# Designing a minibinder for an actinomycete polyketide cyclase

The target is an Actinomycetes protein annotated as polyketide cyclase / dehydrase and lipid transport.

Target sequence: MPLVVRTISLPVPAARAWDLIGDFAAVDRWMPGIDRLELRGGPPGTPEVERVVHSGGMEFVERLVAVDDAAMRMVYSMPDPPFPIAGHQATLAVTADPGGGCTVSWSARFEADDGVVEAVDEQMGTGAFQVGLDALAKWFDRAGRTS

Starting binder sequence: SFIGIFIFMFYDKDEGLLIQGFRLEDGSIEVKIKHKGKALKATVRAIDDKTATIKVEDDSIDPKEVKNILLENAENFSKNQKINLKIVLLILSN

Here is the predicted structure of the unmutated complex.
Amino acid sequence: MPLVVRTISLPVPAARAWDLIGDFAAVDRWMPGIDRLELRGGPPGTPEVERVVHSGGMEFVERLVAVDDAAMRMVYSMPDPPFPIAGHQATLAVTADPGGGCTVSWSARFEADDGVVEAVDEQMGTGAFQVGLDALAKWFDRAGRTS
Amino acid sequence: SFIGIFIFMFYDKDEGLLIQGFRLEDGSIEVKIKHKGKALKATVRAIDDKTATIKVEDDSIDPKEVKNILLENAENFSKNQKINLKIVLLILSN
């Protein structure tokens, strides 16, 4: 089963990172490249609410599966992915590091033909997950102002 | 470098075809095509609603090759992937 993973270290406490990224309904606050965000199917922050992400003429529907604020972890799925994949499930999580910083992990599992796994990793991992994680680093670097 | 949020992906296993689009910081789209074992990379930039430029990274490759692959697959891009209409309109108008 294919797995796409990206991680980043941030120089802030885990709870501070989670305060920004742990709101499923507010991903456009920090994730670059979102032109419009809509919510449907329930109250924000509750499973099975869906966020409809509009970006670059594309539409992505993502459904919240679970959120655990104490563990700083959320799980969501794409019920109708714009990739040649099936069984998609993604996890966004924050873990406290020794010494006071944190690590953010953004990952997904899915089924796909062997011929597209690398391309899906590039599109999803490099094109979305890494871009978003790099934006978080810039967010907290500007707030901290270390040279 | 990428802005993030991929634009599109299309896969046809029977034709050995894989097409990917990535949004760049300047508003253009990087297109990667694998077709029957051959790889092509190009940048597509919309000029207006009906025209765009295609610049292939390998100068020896005719940009028309990229256009033709996109044109042959334009219906699938429009229907199944909700692809940016400017790219589709460029392909159909030329």

All structures and binding effects here are computed, reflecting how a predictive model judges each interface, and none is measured.

## Variant 1

What does Y11W do in the binder's first strand?

Result: Predicted binding is greatly reduced. Tyr11 rests against the target's Pro84 and Val116 and hydrogen bonds to its Asp113. With tryptophan, the binder cannot be placed reliably. The larger ring lacks a hydroxyl and may fit this spot poorly. The starting sequence remains the working design.

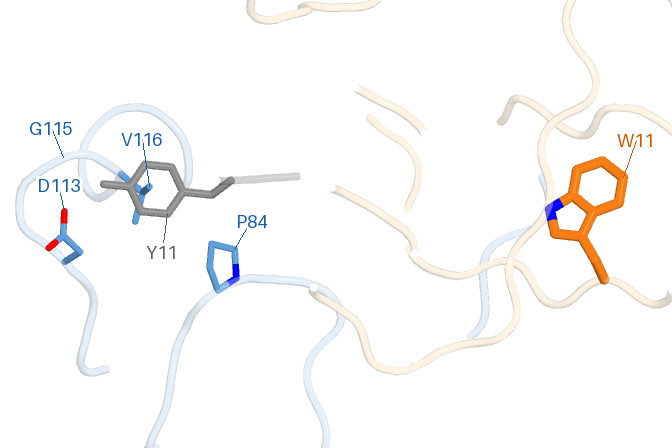
Y11W, overlaid on the earlier pose, beside Pro84, Asp113, Gly115 and Val116, with the old side chain gray, the new one orange and target residues blue. Each close-up shows one of several predicted models, with close polar atoms joined by dashes; the text counts only contacts that most of the models share.

## Variant 2

How does F22L, in the second strand, affect the design?

Result: The variant is a much poorer predicted binder and is dropped. Phe22 lies against Glu122 and Gln123 on a target helix. The leucine variant has no dependable pose, so it is unclear whether the smaller side chain fails locally or unsettles the binder more broadly.

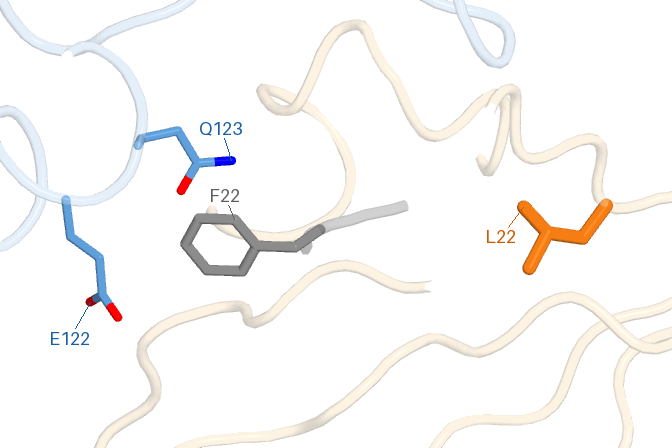
F22L, overlaid on the earlier pose, near target Glu122 and Gln123.

## Variant 3

What follows from M9Y in the first strand?

Result: It is predicted to bind far more weakly, so Met9 stays. Methionine fits between the target's Phe83–Pro84 loop and its helix residues Ala119, Val120 and Gln123. Tyrosine leaves the complex uncertain, perhaps because a rigid, hydroxyl-tipped ring cannot adapt to this largely nonpolar site.

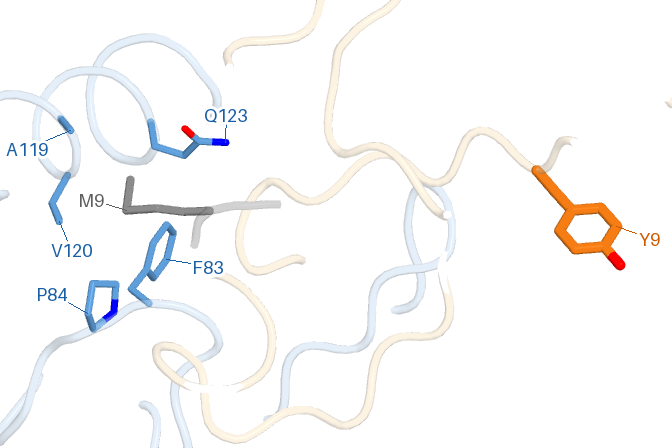
M9Y, overlaid on the earlier pose, among target Phe83, Pro84, Ala119, Val120 and Gln123.

## Variant 4

How do M9Q and L18V fare together?

Result: Predicted binding falls sharply, and neither is kept. No reliable pose emerges. Glutamine brings a polar amide to Met9's greasy site, while valine shortens the second-strand side chain that touches target Ala119. Either could be responsible.

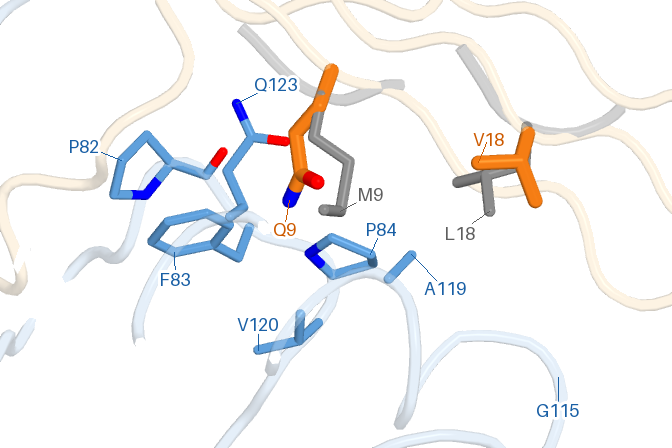
M9Q and L18V, overlaid on the earlier pose, near target Phe83, Pro84, Ala119, Val120 and Gln123.

## Variant 5

What happens with L18K and K32H?

Result: This is a far poorer predicted binder, and it is set aside. Leu18 covers target Ala119, and Lys32, in the third strand, forms a salt bridge with target Glu122. The mutations put charge at a nonpolar contact and replace the bridging lysine with a shorter, mostly neutral residue. With the pose uncertain, their effects cannot be separated.

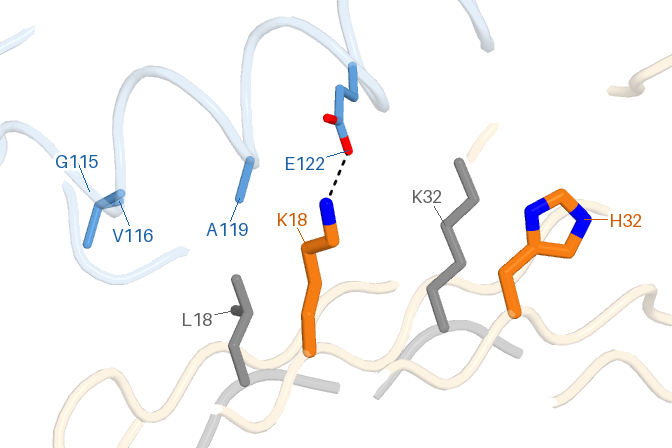
L18K and K32H near target Gly115, Val116, Ala119 and Glu122.

## Variant 6

What if F2L, in the binder's opening loop, accompanies F22L?

Result: Predicted binding is essentially unchanged, and the working design stays. Leu2 gives up Phe2's contact with target Thr126 and only grazes Val131, while Leu22 still lies against Glu122 and Gln123. The binder's Arg23 loses its salt bridge to target Asp35, and its Gln20 trades a hydrogen bond with Ala119 for one with Glu122. Position 22 can therefore do without an aromatic ring, though the contacts do not explain why F2L offsets the loss seen in variant 2.

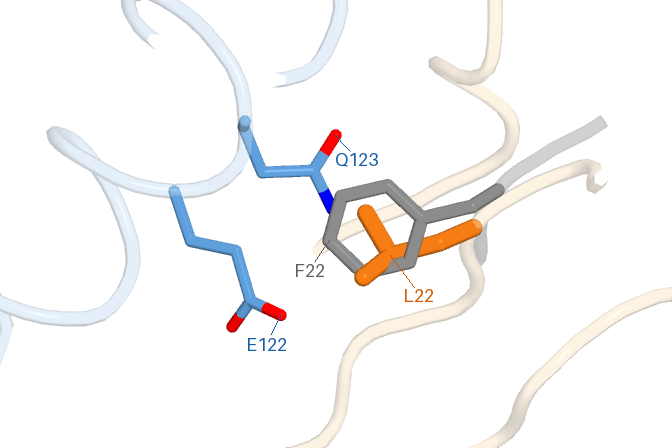
F22L beside target Glu122 and Gln123.

## Variant 7

What is the effect of R23H in the second strand?

Result: The variant is predicted to bind much more weakly and is discarded. Arg23 pairs with target Asp35, hydrogen bonds to the Gly33 backbone and touches Gly56. Histidine yields no trustworthy pose, plausibly because it lacks the reach and steady positive charge for that role.

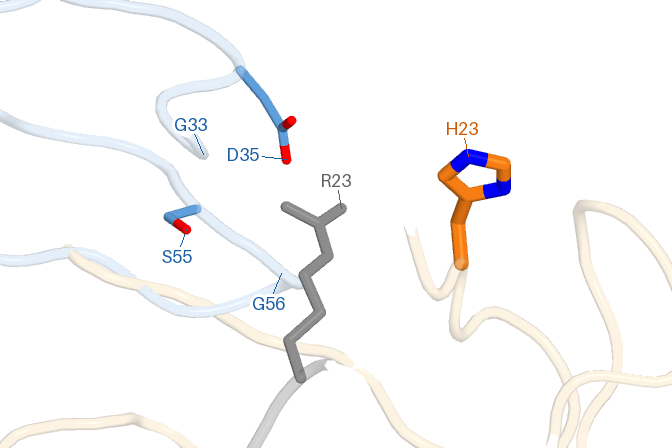
R23H, overlaid on the earlier pose, near target Gly33, Asp35, Ser55 and Gly56.

## Variant 8

How does the second strand respond to Q20N and F22Q?

Result: Predicted binding drops steeply, so the pair is not adopted. Gln20 hydrogen bonds to target Gln123 and the Ala119 backbone, which the shorter asparagine may not reach. Glutamine at 22 also removes nonpolar cover from the same helix. The pose is too uncertain to tell which matters more.

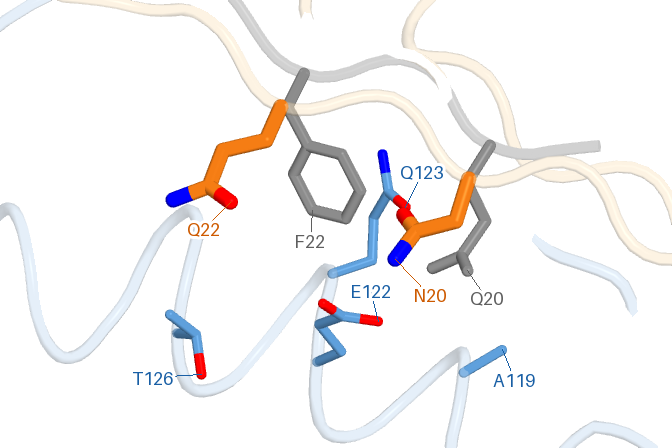
Q20N and F22Q, overlaid on the earlier pose, along target Ala119, Glu122, Gln123 and Thr126.

## Variant 9

What does F8Q do in the first strand?

Result: It makes a much poorer predicted binder, with no settled pose, and Phe8 stays. Phe8 hydrogen bonds to target Gln123 through its backbone, which glutamine could also do, so the contacts do not explain the loss. The ring may help support the binder's own fold.

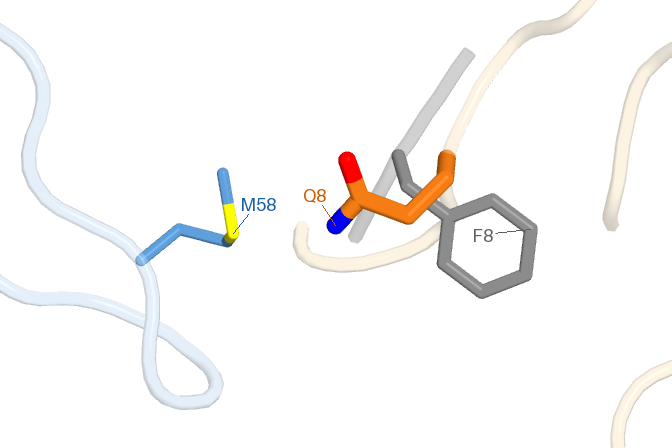
F8Q near target Met58.

## Variant 10

What comes of the neighboring mutations I7L and F8H?

Result: Predicted binding is heavily reduced, and the starting sequence remains the working design. Ile7 touches target Gly56 beside Phe8's backbone bond to Gln123, but the variant cannot be positioned with confidence. A more polar residue at 8 echoes variant 9, although I7L may contribute.

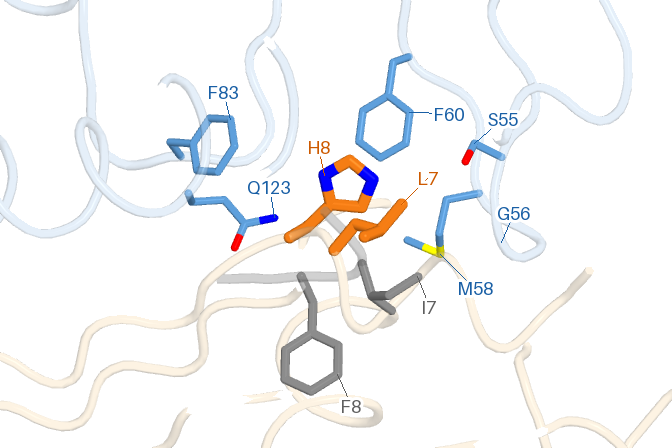
I7L and F8H near target Ser55, Gly56, Met58, Phe60, Phe83 and Gln123.

## Variant 11

How does L90K, in the binder's second helix, change things?

Result: Predicted binding is improved, and this becomes the working design. Neither leucine nor lysine makes lasting contact with the target, so the benefit appears indirect. Lysine may suit this part of the binder's surface better.

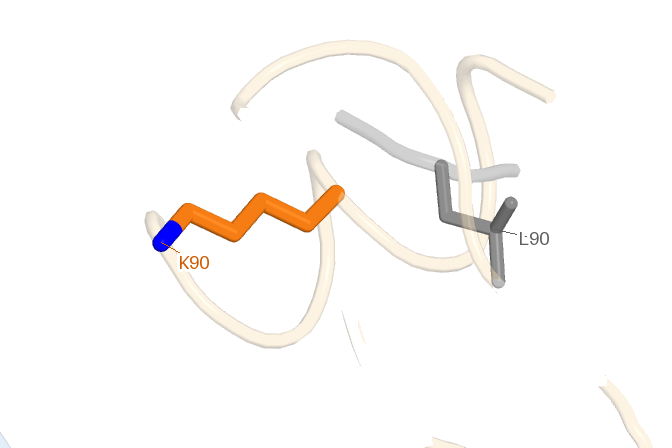
L90K, with no target residue close enough to be drawn.

## Variant 12

What does F6L do to the first strand's contacts?

Result: The variant is predicted to bind more weakly and is not kept. In the working design, Phe6 sits against target Met58, whereas Leu6 lies against Phe83 and Gln123. The binder also loses Ile5's contact with Met31 and Gln20's hydrogen bond to Gln123. The broad ring may seat the strand in a way leucine cannot.

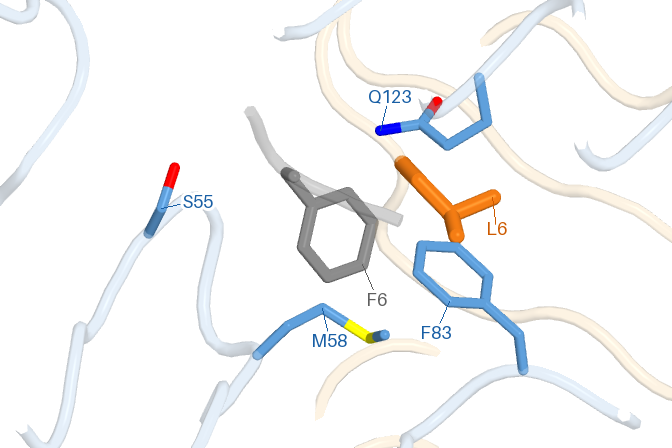
F6L among target Ser55, Met58, Phe83 and Gln123.

## Variant 13

How do G4F and I7L perform together in the first strand?

Result: This is a better predicted binder and the new working design. The pose shifts. Gly4 hardly meets the target, but Phe4 lies against Gln123, Thr126 and Gly127. Ile7, which touches Phe83 and Gln123 in the L90K design, gives way to a leucine that only brushes Gly56 and Met58.

The binder's Phe6 gains target Phe60 and its Gln81 gains Met58, while Gln20 loses its hydrogen bonds to Ala119 and Gln123. Added nonpolar packing may outweigh those bonds, but neither mutation can be credited alone.

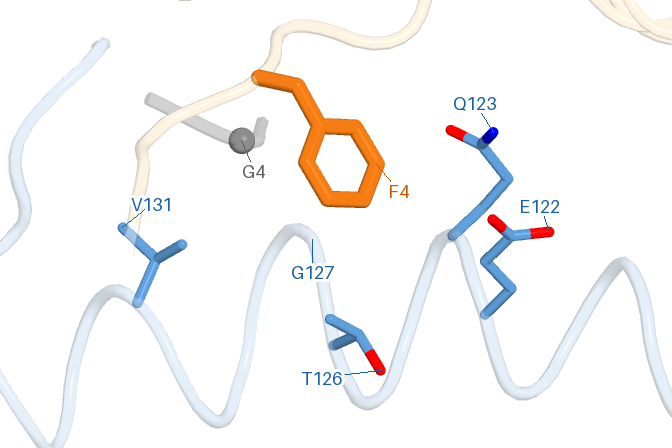
G4F near target Glu122, Gln123, Thr126, Gly127 and Val131.

## Variant 14

What happens with the loop mutations I3Y and E57L?

Result: Predicted binding is far weaker, and the pair is dropped. Ile3 rests on target Val131, which Tyr3 only skims, and position 57 has no persistent target contact either way. The binder's Phe8 and Gln20 regain hydrogen bonds to the target helix, but its second helix loses the Gln81 contact with Met58 and the Asn84 bond to the Gly56 backbone.

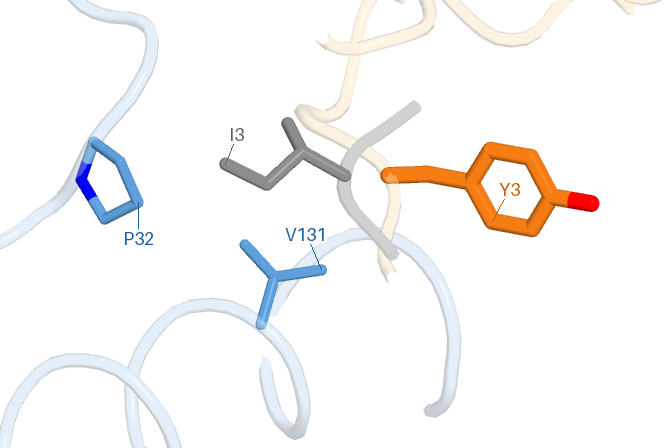
I3Y near target Pro32 and Val131.

## Variant 15

What if I3Y is paired with L71E, in the binder's first helix?

Result: The variant is predicted to bind more tightly and becomes the working design. Tyr3 again only skims target Val131, and position 71 stays off the interface, so the contacts do not explain the gain. Because variants 14 and 15 share I3Y, their difference lies in E57L versus L71E. Charge may be preferable to leucine at these outlying positions.

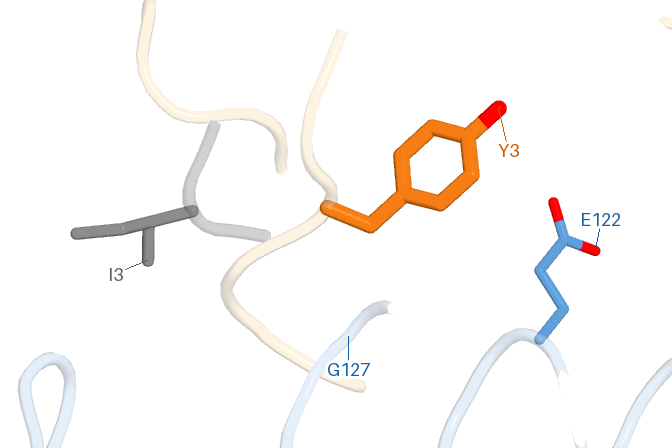
I3Y near target Glu122 and Gly127, with the old binder overlaid on the new pose.

## Variant 16

How does F6L fare in the current working design?

Result: It is a far poorer predicted binder, so Phe6 stays. The ring now spans target Met58, Phe60, Pro82, Phe83 and Gln123, of which leucine keeps only Phe83 and Gln123. The binder's Leu18 also leaves Ala119, and its Asn84 loses the bond to Gly56. The penalty exceeds that in variant 12, plausibly because the ring now fills more of this hydrophobic patch.

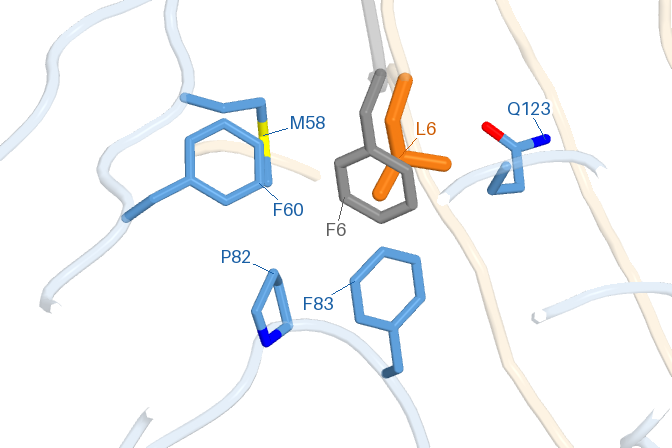
F6L among target Met58, Phe60, Pro82, Phe83 and Gln123.

## Variant 17

What does I5F do in the first strand?

Result: Predicted binding is reduced, and the mutation is not kept. Ile5 now only lightly touches target Gly33, Ser55 and Gly56. Phe5 instead packs against Gln123 and Gly127 and forms a backbone hydrogen bond with Gly127, while the binder's Asn84 loses its bond to Gly56. The ring may draw the binder toward the target helix at the expense of the Gly56 loop.

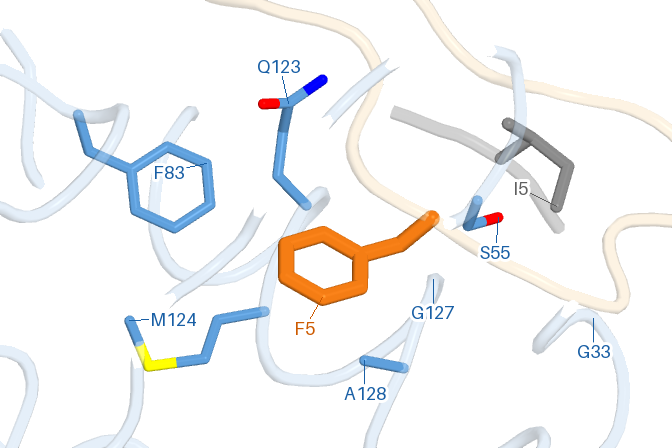
I5F near target Gly33, Ser55, Phe83, Gln123, Met124, Gly127 and Ala128.

## Variant 18

What follows from F4N and Y11N?

Result: The variant is predicted to bind much more weakly and is discarded. Phe4 only grazes target Gly127 and Val131 in the working design, and Asn4 instead hydrogen bonds to the Gly56 backbone. Asn11 keeps the hydrogen bond to Asp113 but loses Tyr11's packing on Asp113 and Gly115. The binder's Phe6 and Met9 leave Gln123, and its Leu18 leaves Ala119. Hydrogen bonds seem not to replace the lost packing, though each mutation's share is unknown.

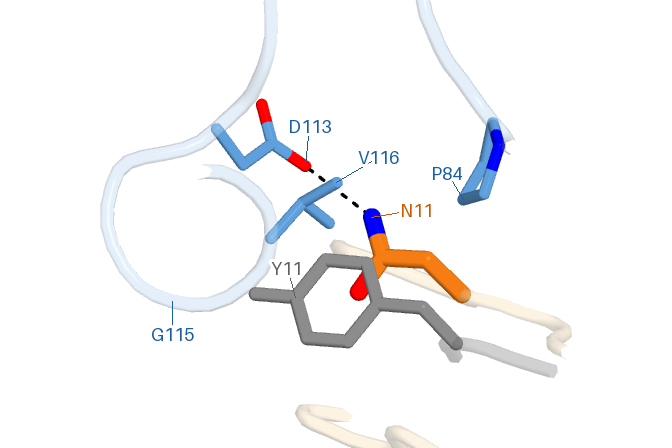
Y11N beside target Pro84, Asp113, Gly115 and Val116.

## The resulting design

Variant 15 is the best overall, carrying I3Y, G4F, I7L, L71E and L90K. It is a far better predicted binder than the start, and its interface is modelled with confidence.

Final sequence: SFYFIFLFMFYDKDEGLLIQGFRLEDGSIEVKIKHKGKALKATVRAIDDKTATIKVEDDSIDPKEVKNILEENAENFSKNQKINLKIVLKILSN

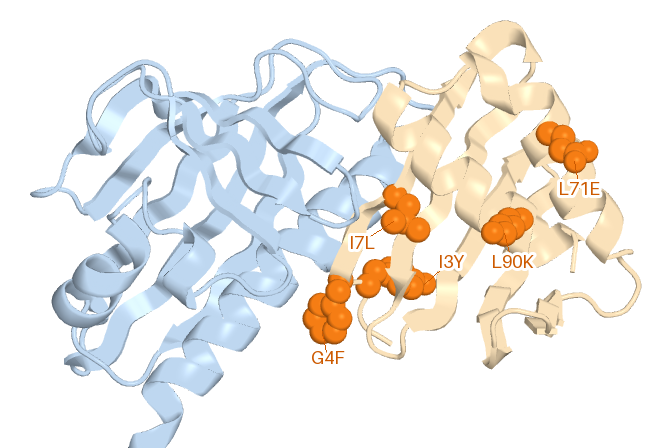
The final complex, with the target pale blue, the binder pale orange and side chains that differ from the start as orange spheres.

## What the target wants

The predictions favor an interface built on the binder's first strand. Position 6 suits an aromatic ring across target Met58, Phe60, Pro82 and Phe83. Position 9 suits a flexible, nonpolar methionine between the target's Phe83–Pro84 loop and its helix at Ala119–Gln123. Position 11 suits tyrosine, which combines packing on Pro84 and Val116 with a hydrogen bond to Asp113.

Around this core, the favored design has Leu18 on target Ala119, and Lys13 and Lys32 paired with Asp113 and Glu122. Its second helix reaches Met58 through Asn80 and Gln81, and Gly56 through Asn84. Away from the interface, the predictions favor lysine at 90 and, less certainly, glutamate at 57 and 71.

They disfavor leucine at 6, larger rings at 9 or 11, phenylalanine at 5, polar residues at 8 and histidine at 23. Extra hydrogen bonds alone do not ensure better predicted binding, particularly when packing around the core is lost.